The binder covered a patch of the ribonuclease P protein component from Proteinivorax where a helix bearing aromatic and basic side chains runs through a short turn into the edge of a β-sheet. It was an antibody Fv, numbered here sequentially along each chain. All structures and effects on binding were computed, and none has been tested by experiment.

The target sequence: MANFLPLKKDSEFRHIYKVGFSKATKHLVVYCIKNDDNNRLPRIGFVASKKIGNAVVRNRYRRLMKEALKTVNEFSGYDLIVLARPRIVKADFKTICKDVNFLLKRQNIFR

The starting design: VH: EVKLQESGPSLVKPSQTLSLTCSVTGDFDEDSPSSWIRQFPGNRLEYMGFVNSHVGPQYNPSLKSRISITRDTSKNQYYLDLNSVTTEDTAVYYCANYGPSYWGQGTTVTVSS VL: DIELTQSPATLSVTPGNSVSISCRASQSIPALFGIRRFFWYQQKSHESPRLLIKYATELESGIPSRFSGSGSGTDFTLSINSVETEDLAVYFCQQREFGEYTFGGGTKLEIK

Predicted complex (target, then binder):
């Protein structure tokens, strides 16, 4: 089960977005960079824009993505942004979990 | 200032591997993508792939089984290998660094018997 | 994958006039943290491309201020105010999202 810390500062989000590489499903996007420190927990930010819905809806899907990310294998050496796409509102939790795991594999984050 | 220069053969036979080298001089930013881009007759640009310190190599899906991009940081060089070429791979090949966007001058590769 | 469709394919303009080049994306390009991974390039005859506009709206260092970028979502525009004869080139848009680094088909600017 993955363990991680939150991204906090706006500058951290902008940096990952500017220099990181992304892969997407129709429900979500993962942006990643190497953090070069395999001895610290990954830092991860969860993002839902106004296109997702109102604040209640955005909070729900941020939490679903966060819980989905906890279900993947442990990893280190990377920091992530996980972005909800508008079609996420049509996905169940099982689908979000599959998408998260798939995208982390495609980013070569495991191993 | 960063300068990039492509080198390699200008003629390759079908079914062979096209191998090109990008030599980089100046203040090279290893965090920026070390990319290959090609331009076909008729001006269409195709992004082929890149490698950088932030992620592993990333390839255009249309090339995924034929392409390899590697780096040798001790030589300030990175490389393109494109396997099993056909005449459709005839193009001008550019190496580029994305941050800011620096481009080599390009090298014309013709695939012909 | 994200396709970029540029229009028009060719423009012809008298020096001193202004032009706009359109680039339409097949999917919305996100704007996160004030940043949109969308770019414009200029390619003069017998030269490699050069970057004009980064992040949809930011002018690259050394590029004249008569160039500007705008747009959001799926619709992006490169504007050239008071075109000069040296602006004869092909212009390309590019996006860098979702593992898809794609270019538009190009717009040739001709000077009358």
């Amino acid at each position: 089960m993955a363990n991680f810390l939150p991204l906090k500062k706006d500058s951290e989000f902008r940096h990952i977005y500017k220099v990181g590489f992304s892969k997407a499903t129709k429900h979500l996007v993962v942006y990643c960079i190497k953090n070069d420190d395999n001895n610290r927990l990954p830092r991860i930010g969860f993002v839902a824009s106004k296109k997702i819905g109102n604040a209640v809806v955005r909070n729900r899907y941020r939490r679903l993505m966060k819980e989905a990310l906890k279900t993947v294998n442990e990893f280190s050496g990377y920091d992530l942004i996980v972005l909800a796409r508008p079609r996420i509102v049509k996905a169940d939790f099982k689908t979000i979990c599959k998408d998260v795991n798939f995208l982390l594999k495609r980013q070569n984050i495991f191993r | 200032e960063v300068k990039l220069q492509e080198s390699g053969p200008s003629l390759v036979k079908p079914s062979q591997t096209l191998s090109l080298t990008c030599s980089v001089t100046g203040d090279f930013d290893e965090d920026s993508p070390s990319s290959w881009i090609r331009q076909f007759p008729g001006n269409r640009l195709e992004y082929m792939g890149f490698v950088n310190s932030h992620v592993g190599p990333q390839y255009n899906p249309s090339l995924k089984s034929r392409i390899s991009i590697t780096r040798d940081t001790s030589k300030n060089q990175y490389y393109l290998d494109l396997n099993s070429v056909t005449t459709e791979d005839t193009a001008v090949y550019y190496c580029a660094n994305y941050g800011p966007s620096y481009w080599g001058q390009g090298t014309t590769v013709t695939v012909s018997s | 994958d994200i396709e970029l469709t540029q229009s028009p394919a060719t423009l012809s303009v008298t020096p001193g006039n202004s032009v706009s080049i359109s680039c339409r994306a097949s999917q919305s390009i996100p704007a996160l943290f004030g940043i949109r991974r969308f770019f414009w390039y200029q390619q003069k005859s017998h030269e490699s491309p050069r970057l004009l506009i980064k992040y949809a709206t930011e002018l690259e260092s050394g590029i004249p201020s008569r160039f500007s970028g705008s747009g959001s979502g799926t619709d992006f525009t490169l504007s050239i105010n008071s075109v000069e004869t040296e602006d004869l080139a092909v212009y390309f848009c590019q996006q860098r999202e979702f593992g898809e680094y794609t270019f538009g088909g190009g717009t040739k600017l001709e000077i009358k």

At the outset, light CDR-L1 lay along the target's helix at Phe13, Arg14, Tyr17 and Lys18. Light CDR-L3 reached its sheet at Val29 and Tyr31, while heavy CDR-H2 met its Phe21 and Lys23. Each step modified the parent, meaning the best design up to then.

The first step, light I35L+R37M, was predicted to bind far more weakly. Light Ile35 had rested against target Arg14, Tyr17 and Lys18, and light Arg37 had hydrogen-bonded to the backbone of target Tyr17 and Gly20. Methionine cannot donate such bonds, a plausible cause, but the variant could not be placed reliably and neither substitution was tried alone.

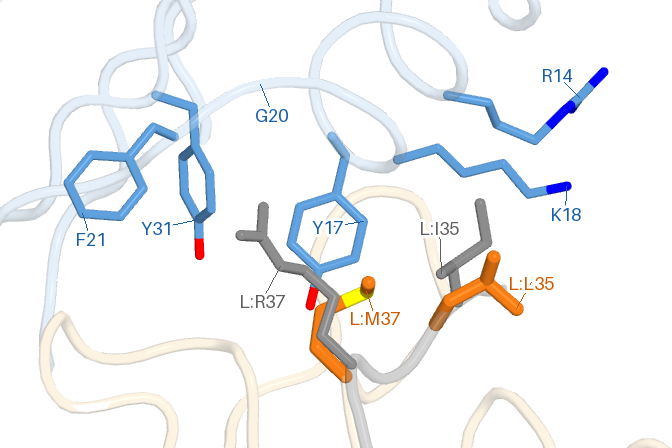
Light I35L+R37M is laid onto the parent's pose near target Arg14, Tyr17, Lys18 and Gly20, with old side chains gray, new ones orange and target residues blue. The close-ups each come from a single predicted structure, whose polar contacts are dashed; the text counts only contacts that most of the models share.

With light F33E+G99T, predicted binding was also much weaker, and no dependable pose emerged. Light Phe33 had lain against target Phe13, Arg14 and Tyr17, while light Gly99 only grazed target Ser22. Burying a carboxylate among aromatic rings was probably costly, although the threonine may have shared the blame.

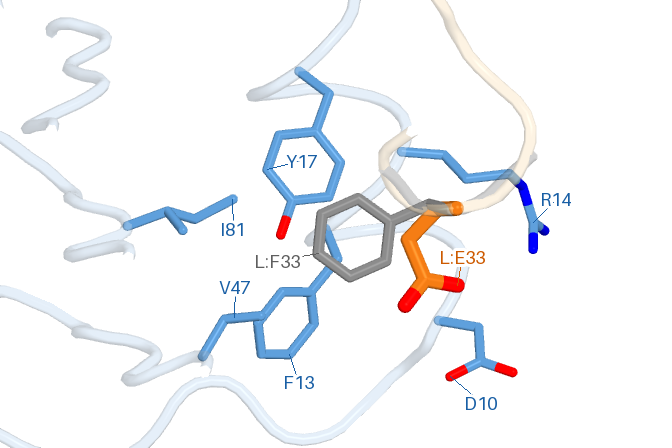
Light F33E is shown with target Phe13, Arg14, Tyr17, Val47 and Ile81.

Light F98T was predicted to bind more weakly. The phenylalanine had covered target Val29 and touched target Arg85. The variant's placement was uncertain, but a short, polar threonine may have offered too little hydrophobic surface to this part of the sheet.

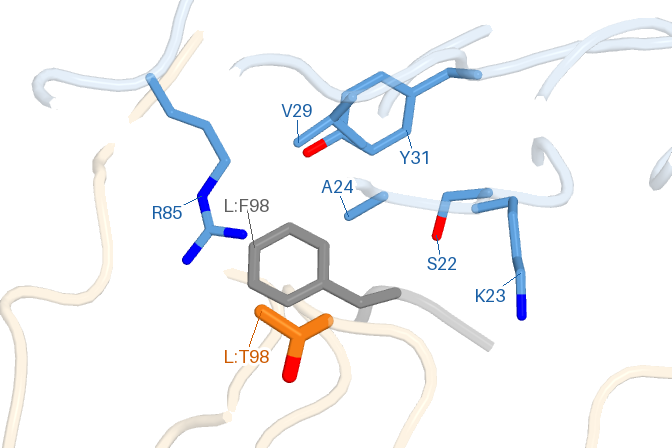
Light F98T appears beside target Ala24, Val29, Tyr31 and Arg85.

Light R37K gave tighter predicted binding and became the parent. Like arginine, lysine lay against target Tyr17 and hydrogen-bonded to its backbone, consistent with a positive group suiting the exposed carbonyls at a helix end. The bond to target Gly20 disappeared, however, as did the contact of light Phe98 with target Arg85, so the contacts did not explain the gain.

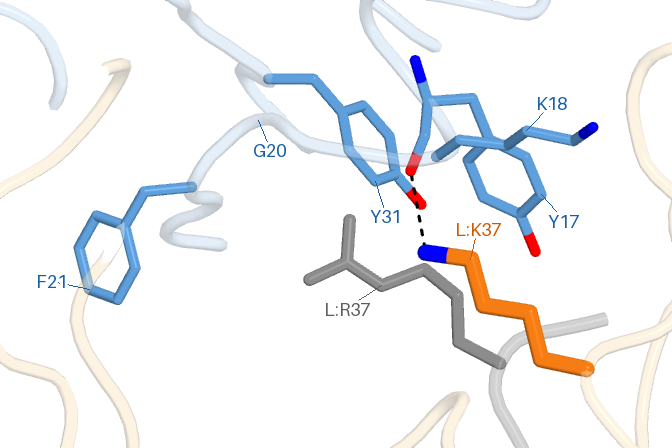
Target Tyr17, Lys18 and Gly20 surround light R37K.

On that background, light F33I weakened predicted binding. In this parent the ring reached target Phe13, Arg14, Tyr17, Val47 and Ile81, whereas isoleucine kept only Phe13 and Arg14. Neighboring binder residues gained contacts, but these apparently could not replace a ring filling the hollow between helix and sheet.

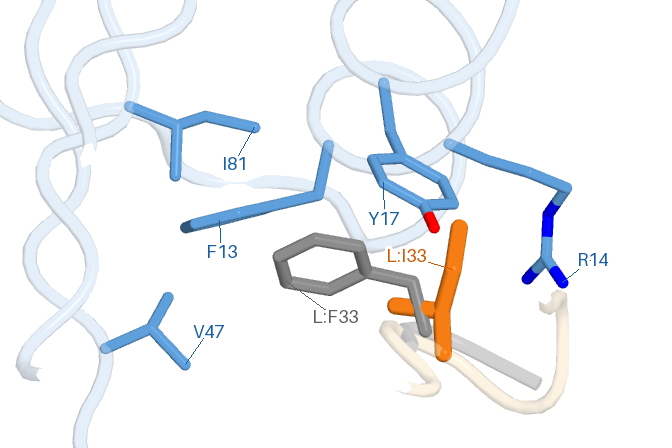
Light F33I is drawn among target Phe13, Arg14, Tyr17, Val47 and Ile81.

The light I35Y variant was likewise expected to bind more weakly. Tyrosine stayed on target Tyr17 and Lys18, and its backbone gained a hydrogen bond to that Tyr17. It lost the isoleucine's contact with target Arg14, though, and light Phe33 left target Val47, suggesting that the bulkier group disturbed the loop's seating.

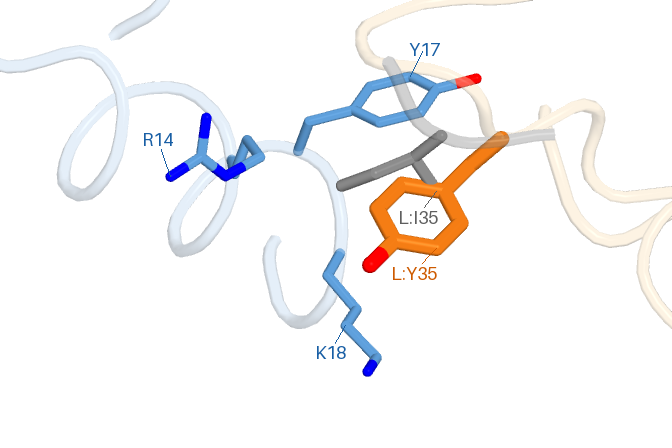
Light I35Y faces target Arg14, Tyr17 and Lys18.

Heavy D31S + light F98L was predicted to bind more tightly, and both substitutions were carried forward. Neither original residue had a stable target contact in the parent. Now light Leu98 settled on target Val29, and heavy Ser31 brushed target Phe21. Leucine may have fitted the sheet better while staying hydrophobic, but the credit belonged to the pair.

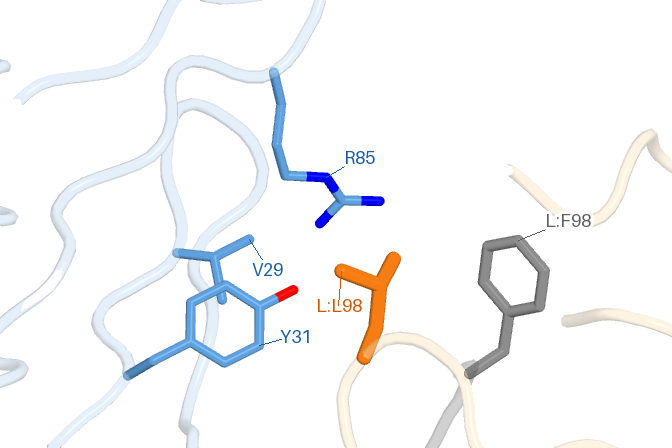
Light F98L is shown near target Val29, Tyr31 and Arg85, with the old binder laid onto the new pose.

Predicted binding became far weaker with light Y55R. The CDR-L2 tyrosine had leaned on target Lys18, while arginine found no lasting partner, perhaps because the two positive charges repelled. The whole pose shifted: heavy His54 made new contacts, but heavy Val55 left target Gln107 and light Phe33 left target Val47.

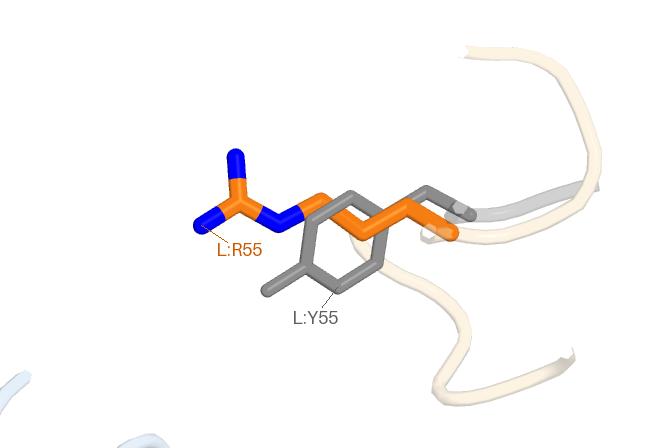
Light Y55R is shown with the old binder laid onto the new pose and no target residue close enough to draw.

For heavy P33F + light K37W, the prediction was again much weaker binding, with no trustworthy pose. Heavy Pro33 had sat against target Phe21, and light Lys37 had bonded to the backbone of target Tyr17. Either large ring could have crowded the interface, and tryptophan also removed the positive charge.

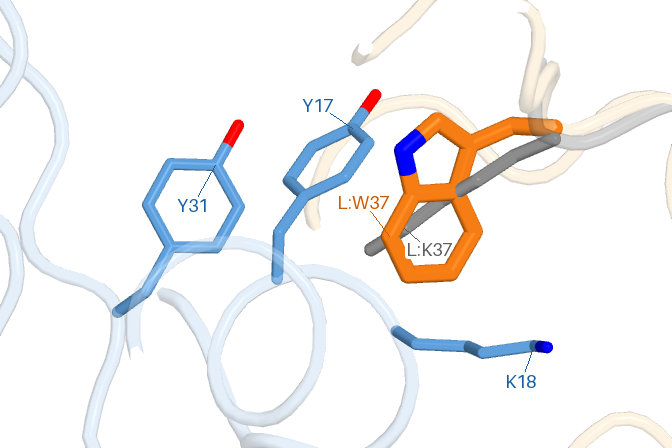
Light K37W is laid onto the parent's pose beside target Tyr17, Lys18 and Tyr31.

Light I35V left predicted binding about the same and was not kept. Valine preserved the contacts with target Arg14, Tyr17 and Lys18, and light Lys37 now touched that Lys18 too. A compact, branched side chain seemed sufficient where tyrosine had fared worse.

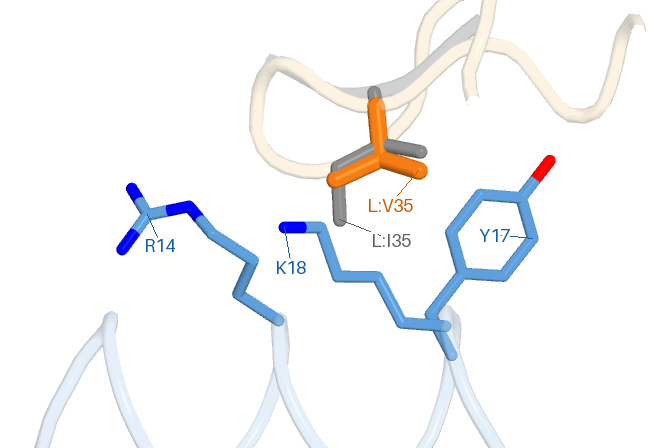
Light I35V lies alongside target Arg14, Tyr17 and Lys18.

The next step, light G99D, tightened predicted binding and supplied a new parent. Where glycine had merely skimmed target Ser22, aspartate hydrogen-bonded to both its side chain and its backbone, and light Leu98 gained contact with target Ala24. A short carboxylate suits the donors exposed at a strand edge, and it probably anchored the loop.

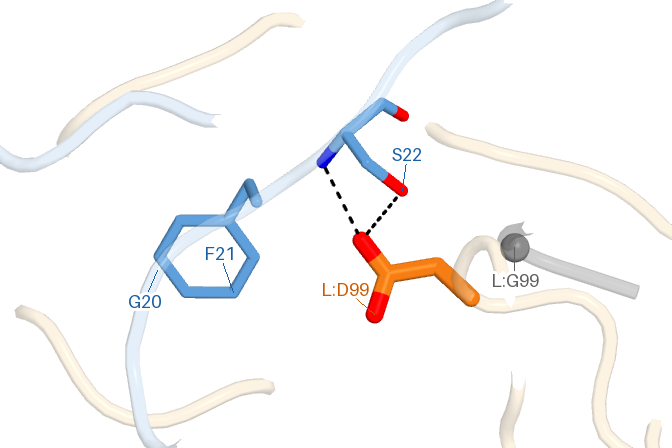
Light G99D is seen with target Gly20, Phe21 and Ser22.

Heavy G56S made no appreciable difference to predicted binding, and the parent stayed. Glycine had lightly touched target Asn108, and serine added only a glancing contact with target Arg106, as might be expected at the rim of an interface.

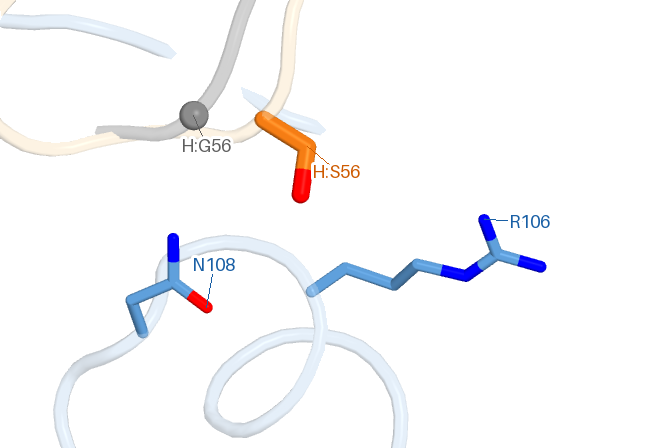
Heavy G56S is drawn near target Arg106 and Asn108.

Reversing a charge with light E97R led to weaker predicted binding. Glutamate had hydrogen-bonded to target Tyr17 and Tyr31, whereas arginine held no steady contact, and light Leu98 lost target Ala24. Those tyrosine hydroxyls appeared to need an acceptor, a role arginine cannot fill.

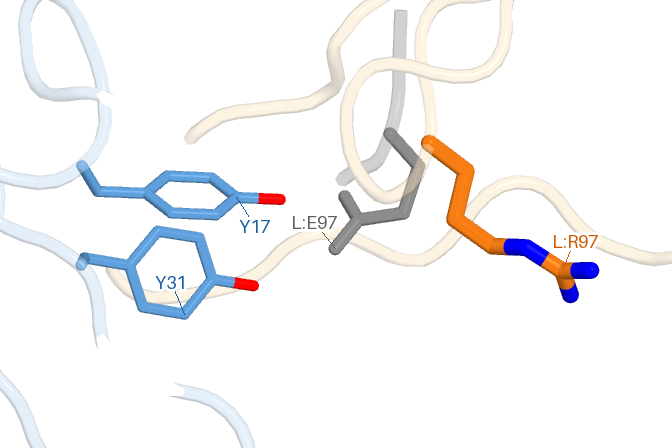
Light E97R is shown with target Tyr17 and Tyr31.

Heavy S53D+V55G was predicted to bind about as tightly as the parent and was set aside. Aspartate brushed target Lys34, where serine had lacked a stable partner. Glycine gave up the valine's packing against target Phe21 and Gln107, so either that packing mattered little or the substitutions offset each other.

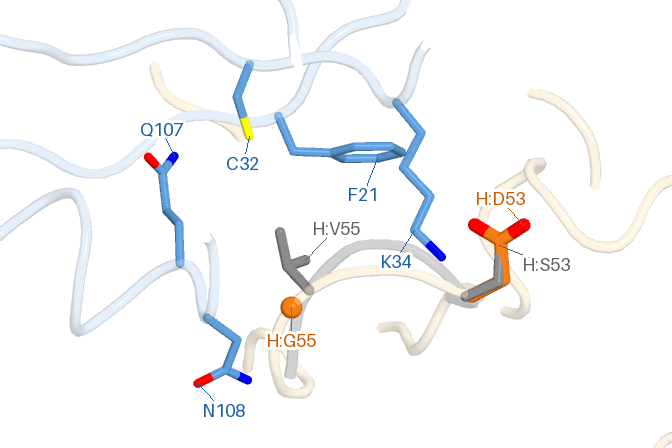
Heavy S53D+V55G appears with target Phe21, Lys34, Gln107 and Asn108.

Predicted binding was similarly unchanged by heavy H54G, which was not adopted. Histidine had rested on target Phe21 and Lys34, while glycine made only faint contacts with target Lys34, Tyr78, Gln107 and Asn108. The ring seemed dispensable despite touching the target.

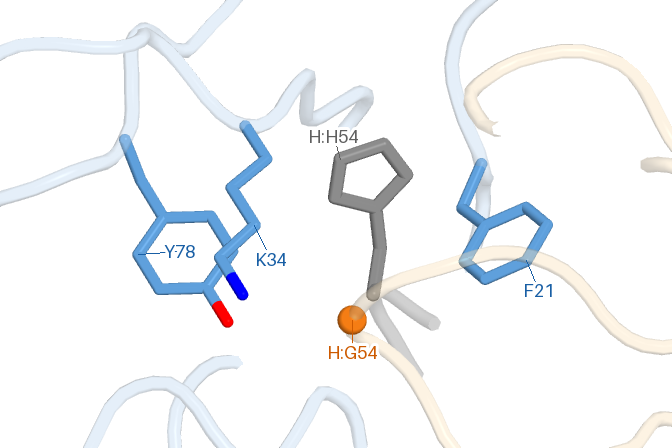
Target Phe21, Lys34 and Tyr78 are drawn around heavy H54G.

Combining heavy S53D+G56S also left predicted binding level, and the parent was retained. Positions that had made little or no contact now formed backbone hydrogen bonds, heavy Asp53 with target Arg111 and heavy Ser56 with target Phe110, while light Leu98 lost target Ala24. Bonds to the target's chain end may have gained little over bonds to water.

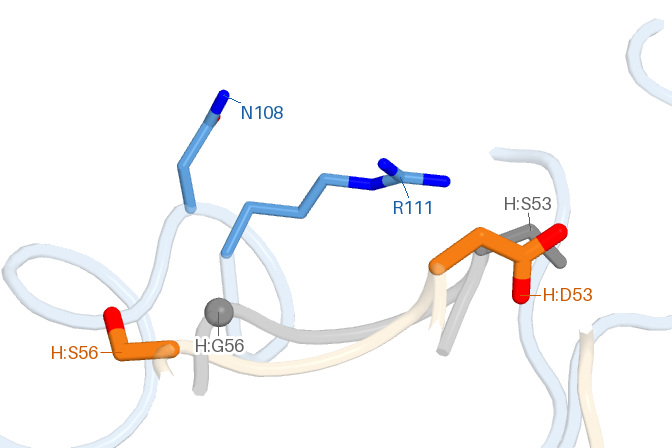
Heavy S53D+G56S is shown beside target Asn108 and Arg111.

Heavy S53D alone was expected to bind much like the parent and was not retained. Neither serine nor aspartate engaged the target steadily, so the added charge apparently went unused. Heavy His54 gained a backbone hydrogen bond to target Asn108, and light Leu98 again lost target Ala24.

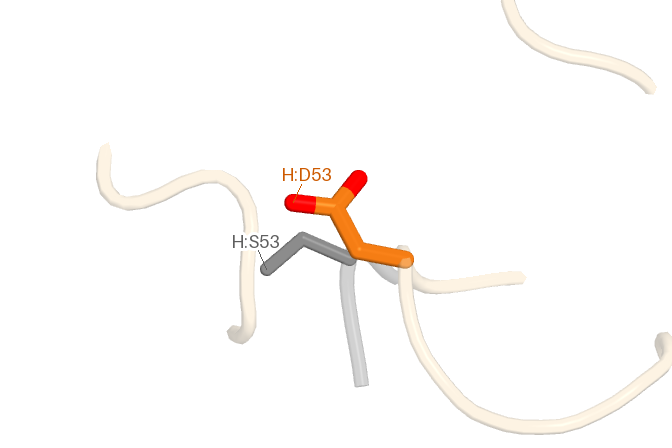
Heavy S53D is shown with no target residue near enough to draw.

The best design overall carried heavy D31S and light R37K+F98L+G99D. It had a confidently modeled interface and was predicted to bind far more tightly than the starting design.

Its sequence: VH: EVKLQESGPSLVKPSQTLSLTCSVTGDFDESSPSSWIRQFPGNRLEYMGFVNSHVGPQYNPSLKSRISITRDTSKNQYYLDLNSVTTEDTAVYYCANYGPSYWGQGTTVTVSS VL: DIELTQSPATLSVTPGNSVSISCRASQSIPALFGIRKFFWYQQKSHESPRLLIKYATELESGIPSRFSGSGSGTDFTLSINSVETEDLAVYFCQQRELDEYTFGGGTKLEIK

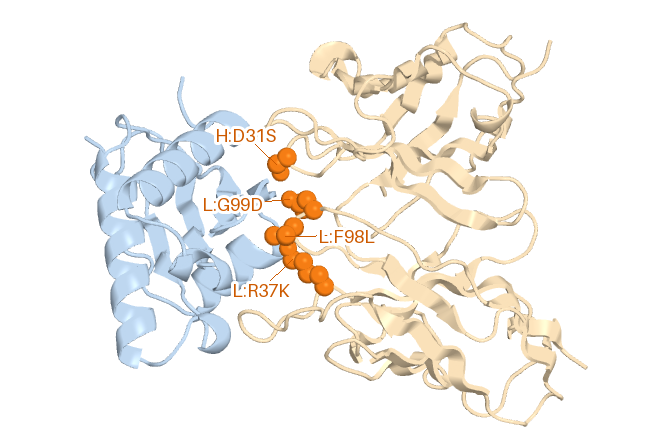
The whole final complex is shown with the target pale blue, the binder pale orange and the side chains that differ from the start as orange spheres.

Taken together, the predictions favored a binder built around target Tyr17. They favored an aromatic ring at light 33 to fill the adjacent hollow, a compact isoleucine or valine at light 35 along the helix, lysine at light 37 for the backbone carbonyl, and tyrosine at light 55 against target Lys18. On the sheet, they favored glutamate at light 97 for target Tyr17 and Tyr31, a hydrophobic residue at light 98 over target Val29, and aspartate at light 99 for target Ser22. The leucine at light 98 was tried only together with heavy Ser31.

The heavy chain enclosed target Phe21 and bonded to target Lys23, but the substitutions at heavy 53 to 56 changed predicted binding little. The choices to avoid lay in the light chain: arginine at 55 or 97, loss of the ring at 33, a bulky ring at 35, a small polar residue at 98 and, judging only from paired substitutions, an uncharged side chain at 37.